# Fitting a helical minibinder to a stress responsive A/B barrel domain protein

The surface covered on this bacterial stress responsive A/B barrel domain protein is mostly the side of one helix, rich in alanine and valine, with a lysine and a histidine at its edge. A 78-residue minibinder lies against it.

Target sequence: MIEHCVFIRFQDDVVPEKCLQLVQAFEDLQGQMDGLVSISAGHNTPFEAKSHGFEYGFIARFTSNKALLAYQADPRHQVLGAALVAHAQGGLDGIFVFDLAHS

Starting binder: SKLEELIRKYVERAKEKVRKAKEEGGEVSEEELLKRVLKIHEEFLKEVKENGIELSIEEKSNVLYKLAANAIAEKKKN

Predicted structure:
């Protein structure tokens, strides 16, 4: 099982509604790909000042590395990913990815 | 280098597509614009391959993101 965690530091001129819309768009991929278990999108709940500006994101759960790689190559994902990077502060510098493998 | 030349060529091609749509009075949604950028990226990869240049998966993705960022920025201009 893999938790594909993607968090974004958006550009200052991207309003909160747009930021949320950009990450929630990934939820539309649920049920569309083999081995994609779930996608949950949202924003940081700032109980601690530890997010380093990464205030929006999603967690996508996959059954295997193969499923994650297929998801990354899918044109529907590529469109959504390009939109994130285009609105991120410093492009790819504003994208934090953590792939957590667990049983 | 030849790769840098091709990247600049395709960045400009992406921007020109946006400018032409604006001049024709058309409004292109961000989603439709990004689908067109994917097509431009496919053309870029074909020409890169024709020039004997091999790119990693990461390098291919970074060019796609550069094309998208430039197209969206051009769309926002007055």
């Amino acid at each position: 099982m893999i938790e594909h965690c993607v968090f974004i530091r958006f550009q200052d001129d991207v309003v909160p509604e747009k930021c949320l819309q950009l990450v929630q768009a990934f939820e539309d991929l649920q049920g569309q790909m083999d081995g994609l278990v779930s996608i949950s999108a949202g924003h940081n709940t700032p109980f601690e000042a530890k997010s380093h500006g990464f205030e929006y994101g999603f967690i996508a759960r996959f059954t295997s590395n193969k499923a994650l790689l297929a998801y990354q190559a899918d044109p529907r994902h590529q469109v959504l990913g390009a939109a994130l990077v285009a609105h991120a502060q410093g492009g790819l510098d504003g994208i934090f990815v953590f792939d957590l493998a667990h049983s | 280098s030849k790769l840098e030349e091709l990247i600049r060529k395709y960045v400009e091609r992406a921007k020109e597509k946006v400018r032409k749509a604006k001049e024709e009075g058309g409004e292109v949604s961000e989603e439709e614009l990004l689908k067109r950028v994917l097509k431009i990226h496919e053309e870029f990869l074909k020409e890169v391959k024709e020039n004997g240049i091999e790119l990693s998966i990461e390098e291919k993705s970074n060019v796609l993101y550069k094309l998208a960022a430039n197209a969206i920025a051009e769309k926002k201009k007055n």

From the binder's second helix, E30 forms a salt bridge with target K18 and a hydrogen bond to target H87, while L34 and L38 rest on target A83 and V79, respectively. From its third helix, Y65 covers target A82, V85 and L92, and I72 meets target A86.

All structures here, and all verdicts on whether binding goes up, goes down or holds steady, come from computation rather than measurement. Every replacement is in the binder, and each variant is built on and compared with the incumbent, the best design so far.

## L34Y+A68V

L34 rests on target A83, and A68 grazes target A82 and A86. The pair is predicted to destabilize the complex. No reliable pose emerges, perhaps because larger side chains do not fit where the helices approach closely.

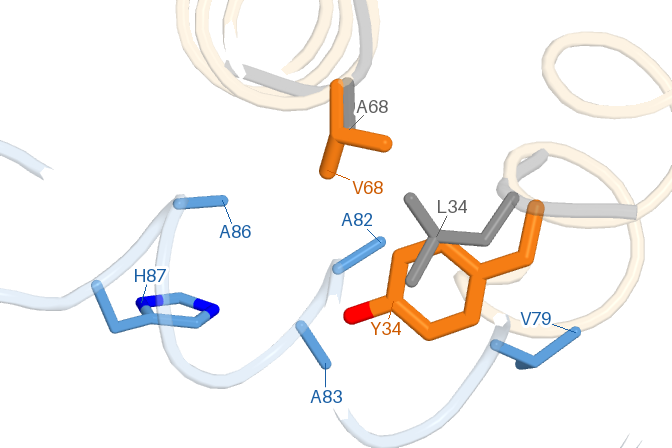
L34Y+A68V overlaid on the incumbent's pose near target A82, A83 and A86, with old side chains gray, new ones orange and target residues blue. Each close-up shows one of several predicted models, with close polar atoms joined by dashes; the description keeps to bonds found in a majority of the models.

## S61R+L64F

On the third helix, S61 has no lasting target contact and L64 only brushes target Q78. Predicted affinity rises sharply, making this the incumbent. F64 lies against target Q78 and A82, while R61 finds no steady partner. The ring plausibly covers surface that leucine left open, though the two replacements are not tested apart.

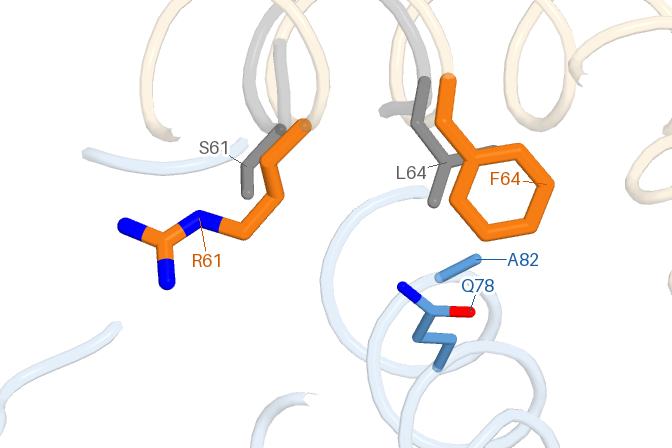
S61R+L64F beside target Q78 and A82.

## Y65F

Y65 spans target A82, V85 and L92. Without its hydroxyl, the design comes out behind in the prediction. Phenylalanine touches the same residues, so the contacts leave the loss unexplained.

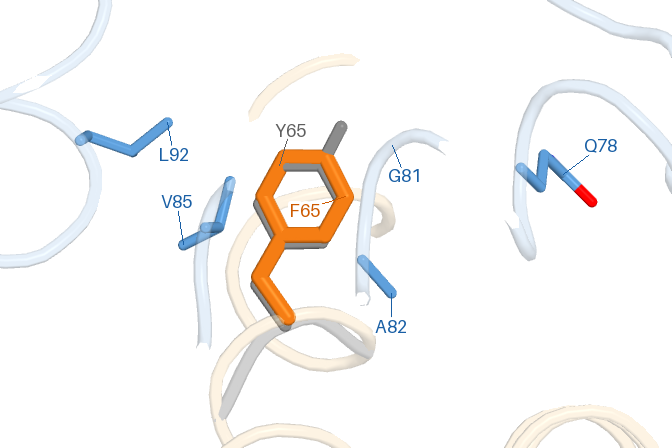
Y65F with target A82, V85 and L92.

## I72S

I72 sits against target A86. With serine there, predicted binding is greatly reduced, and the binder has no dependable placement. A small polar side chain probably makes a poor cover for the alanine's methyl group.

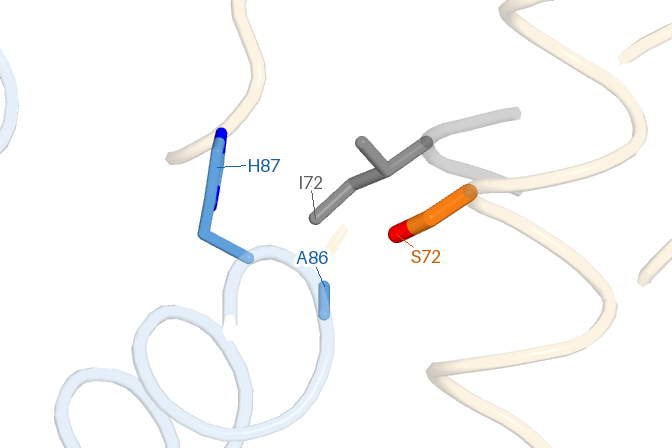
I72S near target A86 and H87.

## E30R+L38F+I72L

E30 pairs with target K18 and both hydrogen-bonds to and leans on target H87. In the incumbent, L38 touches target P75, and I72 touches target A86. The predicted effect is strongly negative, with no trustworthy pose. Arginine would put a positive charge beside the lysine, but the other replacements may also contribute.

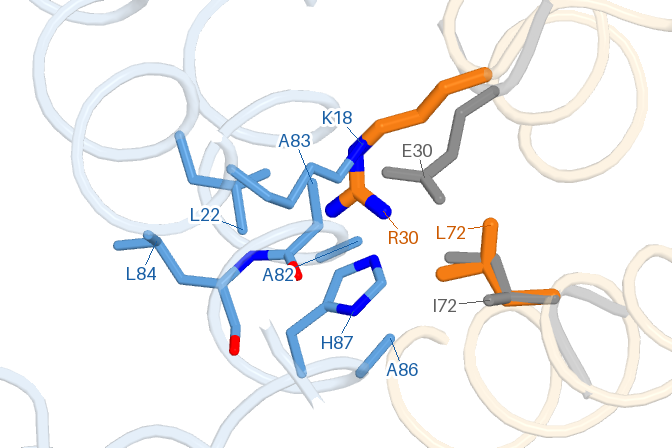
E30R and I72L overlaid on the incumbent's pose near target K18, A86 and H87.

## E30D+L38V+Y65I

These shrink the side chains facing target K18 and H87 (E30), P75 (L38), and A82, V85 and L92 (Y65). Predicted affinity falls steeply, and the pose becomes uncertain. Aspartate keeps the charge but may fall short of its partners, while the other two offer less nonpolar surface; their effects cannot be separated.

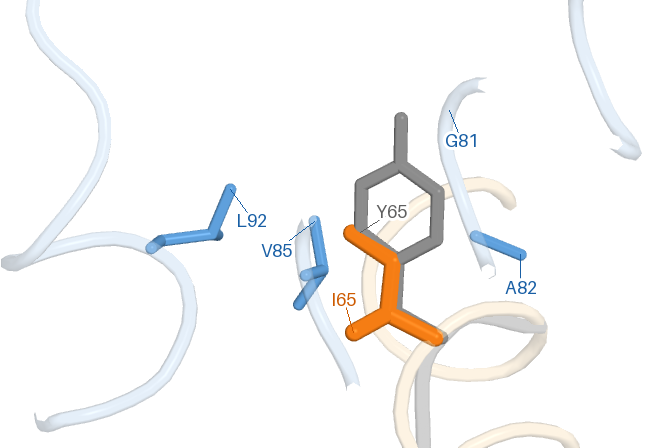
Y65I overlaid on the incumbent's pose beside target A82, V85 and L92.

## E30L

Here only the glutamate that engages target K18 and H87 changes. The variant comes out far behind in the prediction, without a credible pose. Leucine can form neither a salt bridge nor a side-chain hydrogen bond, which suggests that these polar links help locate the binder.

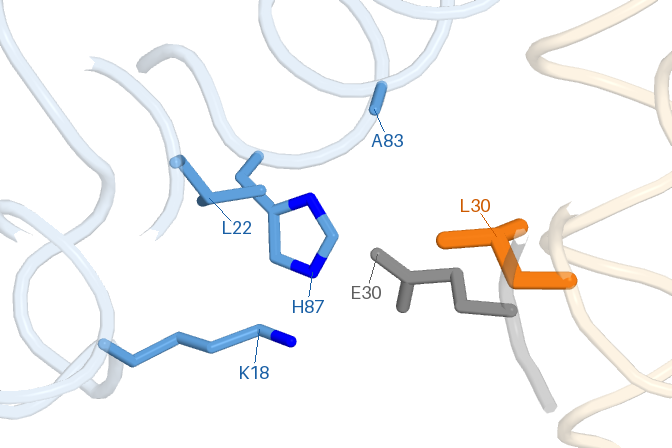
E30L near target K18 and H87.

## E31I

The neighboring glutamate, E31, makes only glancing contact with target V79. Predicted binding is improved, and the isoleucine is carried forward. I31 packs against that valine, while binder L34 loses its own contact with it. A branched hydrocarbon is probably a better neighbor for valine than a carboxylate is.

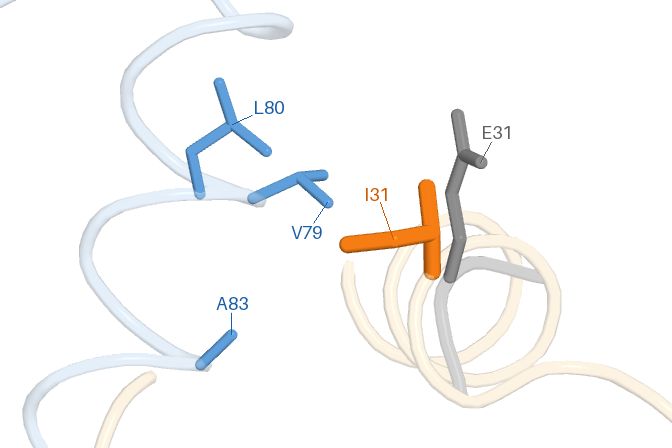
E31I with target V79, L80 and A83.

## E30K+L38F

E30 holds target K18 and H87, and L38 lies on target P75. The pair is predicted to destabilize the complex severely, and no settled pose results. Repulsion between the lysines is a likely cause, although the bulk of F38 could add to it.

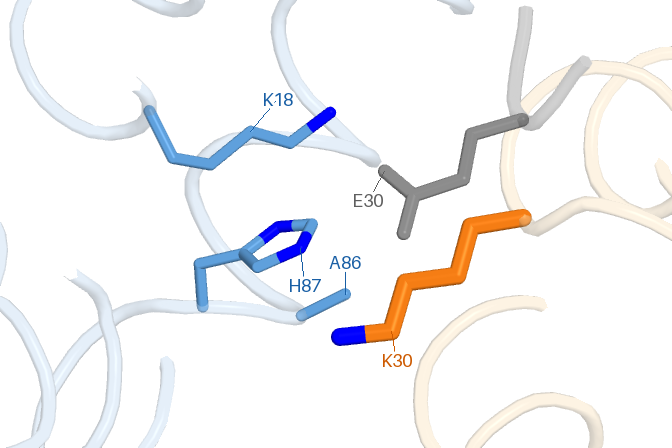
E30K near target K18 and H87.

## K35L+L38R+Y65W

K35 skims target V79, L38 meets target P75, and Y65 covers target A82, V85 and L92. Predicted affinity falls a long way, leaving no reliable pose. A charge on the proline or an oversized ring at position 65 could each be responsible.

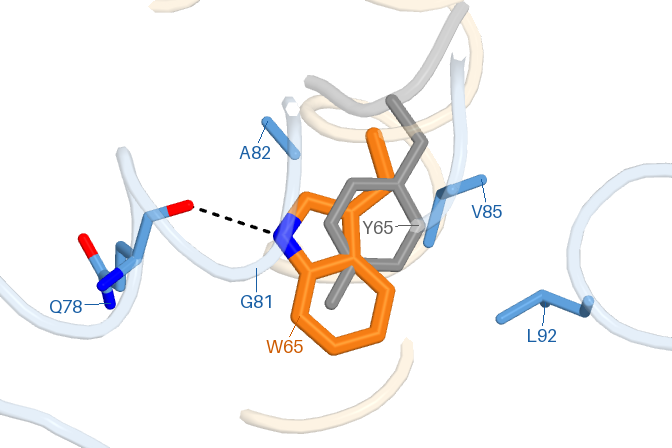
Y65W beside target A82, V85 and L92.

## E23A

E23, on the first helix, has no persistent contact with the target. Predicted binding is essentially unchanged, and the incumbent stays. Alanine makes no steady contact either, as expected for a position away from the interface.

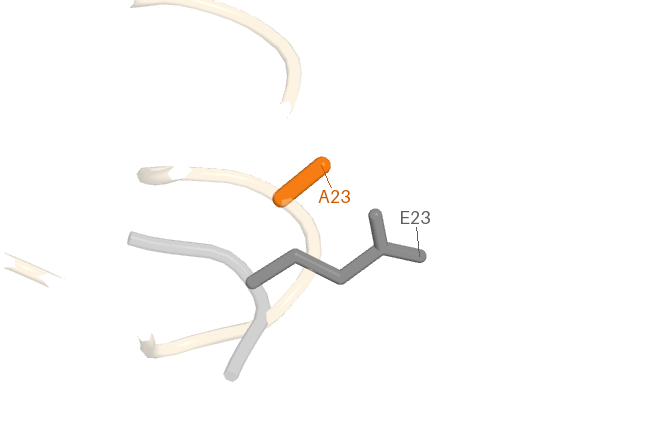
E23A, with no target residue close enough to draw.

## E42N+A68G+I72V

E42 has no steady target partner, A68 lightly touches target A82, and I72 rests on target A86. This combination is predicted to stabilize the complex and becomes the incumbent.

N42 remains unpartnered, G68 brushes target A86, and V72 keeps the contact with it. Elsewhere, binder K35 now packs against target V79, Y65 against target G81, and A69 against target A86. Smaller side chains may let the helices settle closer, with valine preserving the nonpolar character that serine lacked, but no single replacement can be credited.

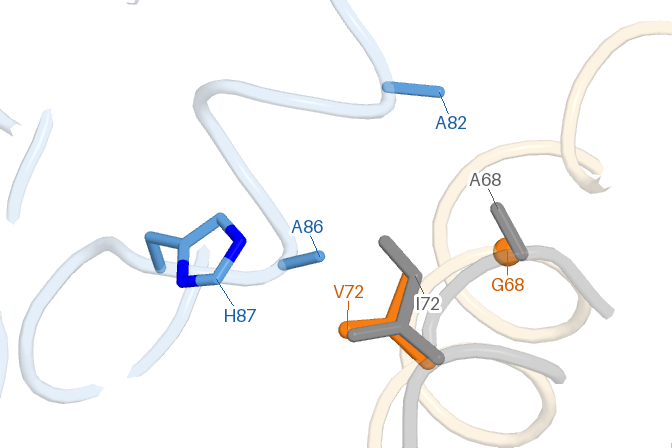
A68G and I72V near target A82, A86 and H87.

## K35E+Y65F+A69S

K35 lies on target V79, Y65 on target G81, A82, V85 and L92, and A69 on target A86. The predicted effect is about neutral, so none is kept. E35 and S69 retain those contacts, and F65 loses only G81. Since Y65F alone was unfavorable in the prediction, its companions or the altered background may offset a cost.

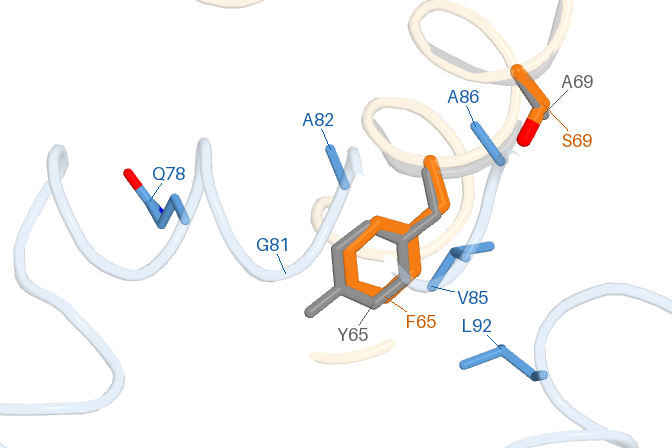
Y65F and A69S with target G81, A82, V85, A86 and L92.

## K39P

K39 sits in the second helix without a steady target contact. Predicted binding is much reduced. Proline has no such contact either, yet the interface shifts: binder Y65 loses target L92 and V72 loses target A86, while binder L38, R61 and N62 pick up target V79, Q72 and L92, respectively. Lacking a backbone amide hydrogen, proline probably distorts the helix and upsets the fit.

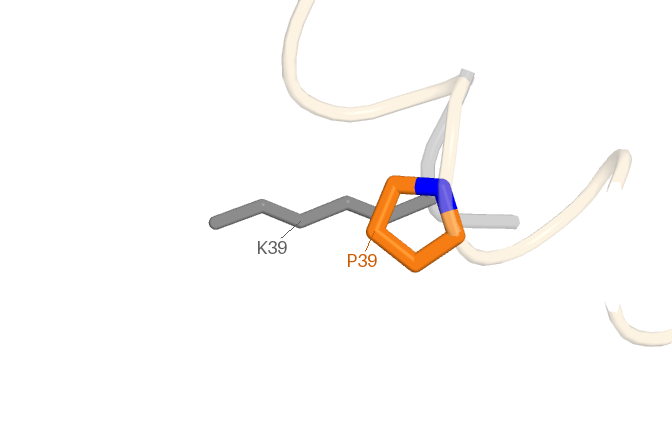
K39P, with no target residue within drawing range.

## F64E+Y65W+V72R

F64 covers target Q78 and A82, Y65 the patch from target G81 to L92, and V72 target A86. The variant lands far behind in the prediction, with no convincing pose. Two charges and a larger ring presumably suit this mostly nonpolar face poorly, though their shares are unknown.

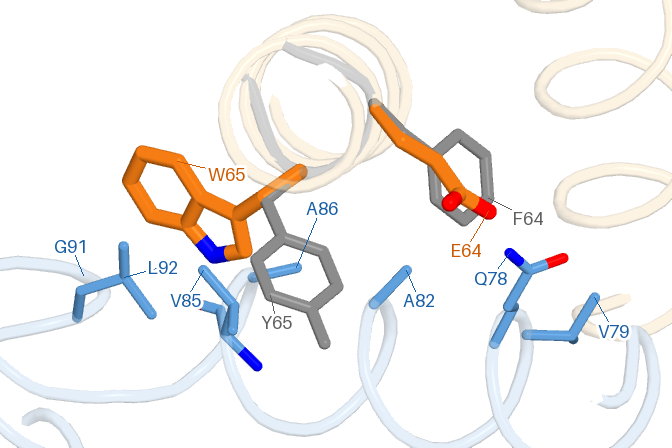
F64E and Y65W overlaid on the incumbent's pose near target Q78, A82, V85 and L92.

## E30N

E30 still bridges target K18 and H87. With asparagine, predicted affinity falls heavily and the pose is no longer dependable. The amide can hydrogen-bond but is shorter and uncharged, so polarity alone appears insufficient.

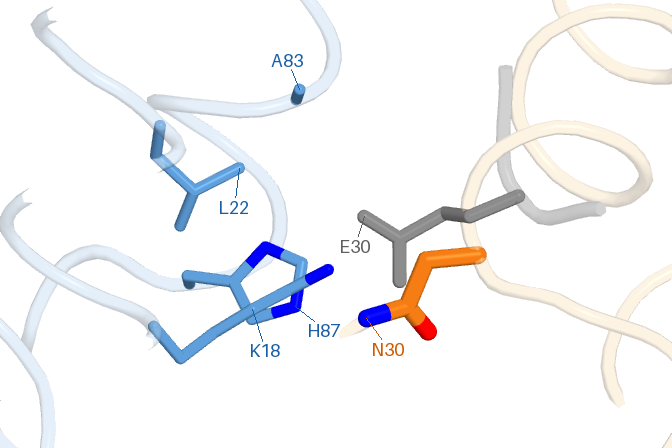
E30N near target K18 and H87.

## Y65F+K75M

Y65 touches target G81, A82, V85 and L92, while K75 has no regular partner on the target. The predicted effect is negative. F65 keeps all those contacts and M75 gains no steady one. The result echoes Y65F alone, but the contacts offer no explanation and K75M may play a part.

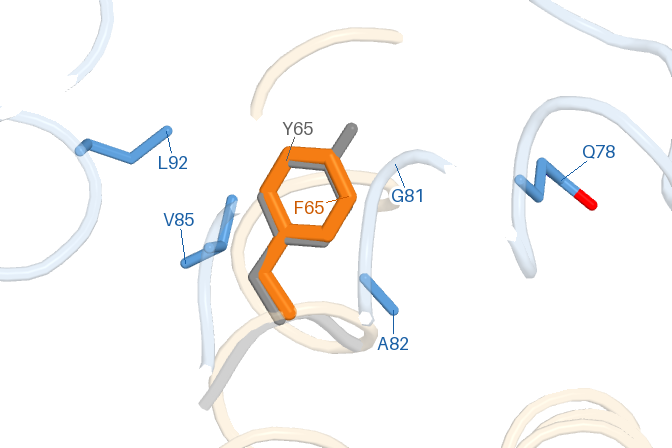
Y65F with target G81, A82, V85 and L92.

## The resulting design

The best design carries E31I+E42N+S61R+L64F+A68G+I72V. It comes out far ahead of the start in the prediction, with a confidently modelled interface.

Final binder: SKLEELIRKYVERAKEKVRKAKEEGGEVSEIELLKRVLKIHNEFLKEVKENGIELSIEEKRNVFYKLGANAVAEKKKN

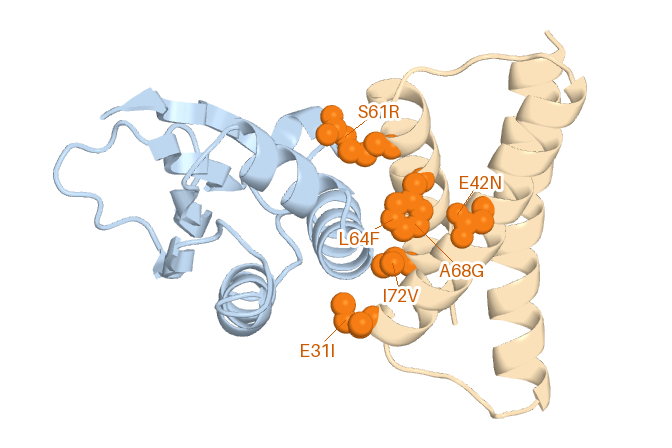
The whole final complex, with the target pale blue, the binder pale orange and side chains that differ from the start as orange spheres.

## What this target wants

The predictions favor glutamate at binder position 30, reaching target K18 and H87. Leucine and asparagine each carry a large predicted penalty alone, as do the combinations containing aspartate, lysine or arginine there.

The rest is mainly nonpolar packing. On the binder's second helix, the favored set is I31 against target V79, L34 against target A82 and A83, and L38 against target P75, although positions 34 and 38 were never changed alone. Binder K35 also meets target V79, and glutamate can keep that contact.

On the third helix, the predictions favor aromatic rings: F64 over target Q78 and A82, and Y65 over target G81, A82, V85 and L92, with tyrosine a safer choice than phenylalanine. Around target A86 they favor compact side chains, namely binder G68, A69 and a nonpolar V72.

They argue against losing the glutamate at 30, placing serine at 72, or putting proline in the second helix, even at a position that does not touch the target. Less directly, they also disfavor added bulk at 34, 65 or 68 and charges at 38, 64 or 72.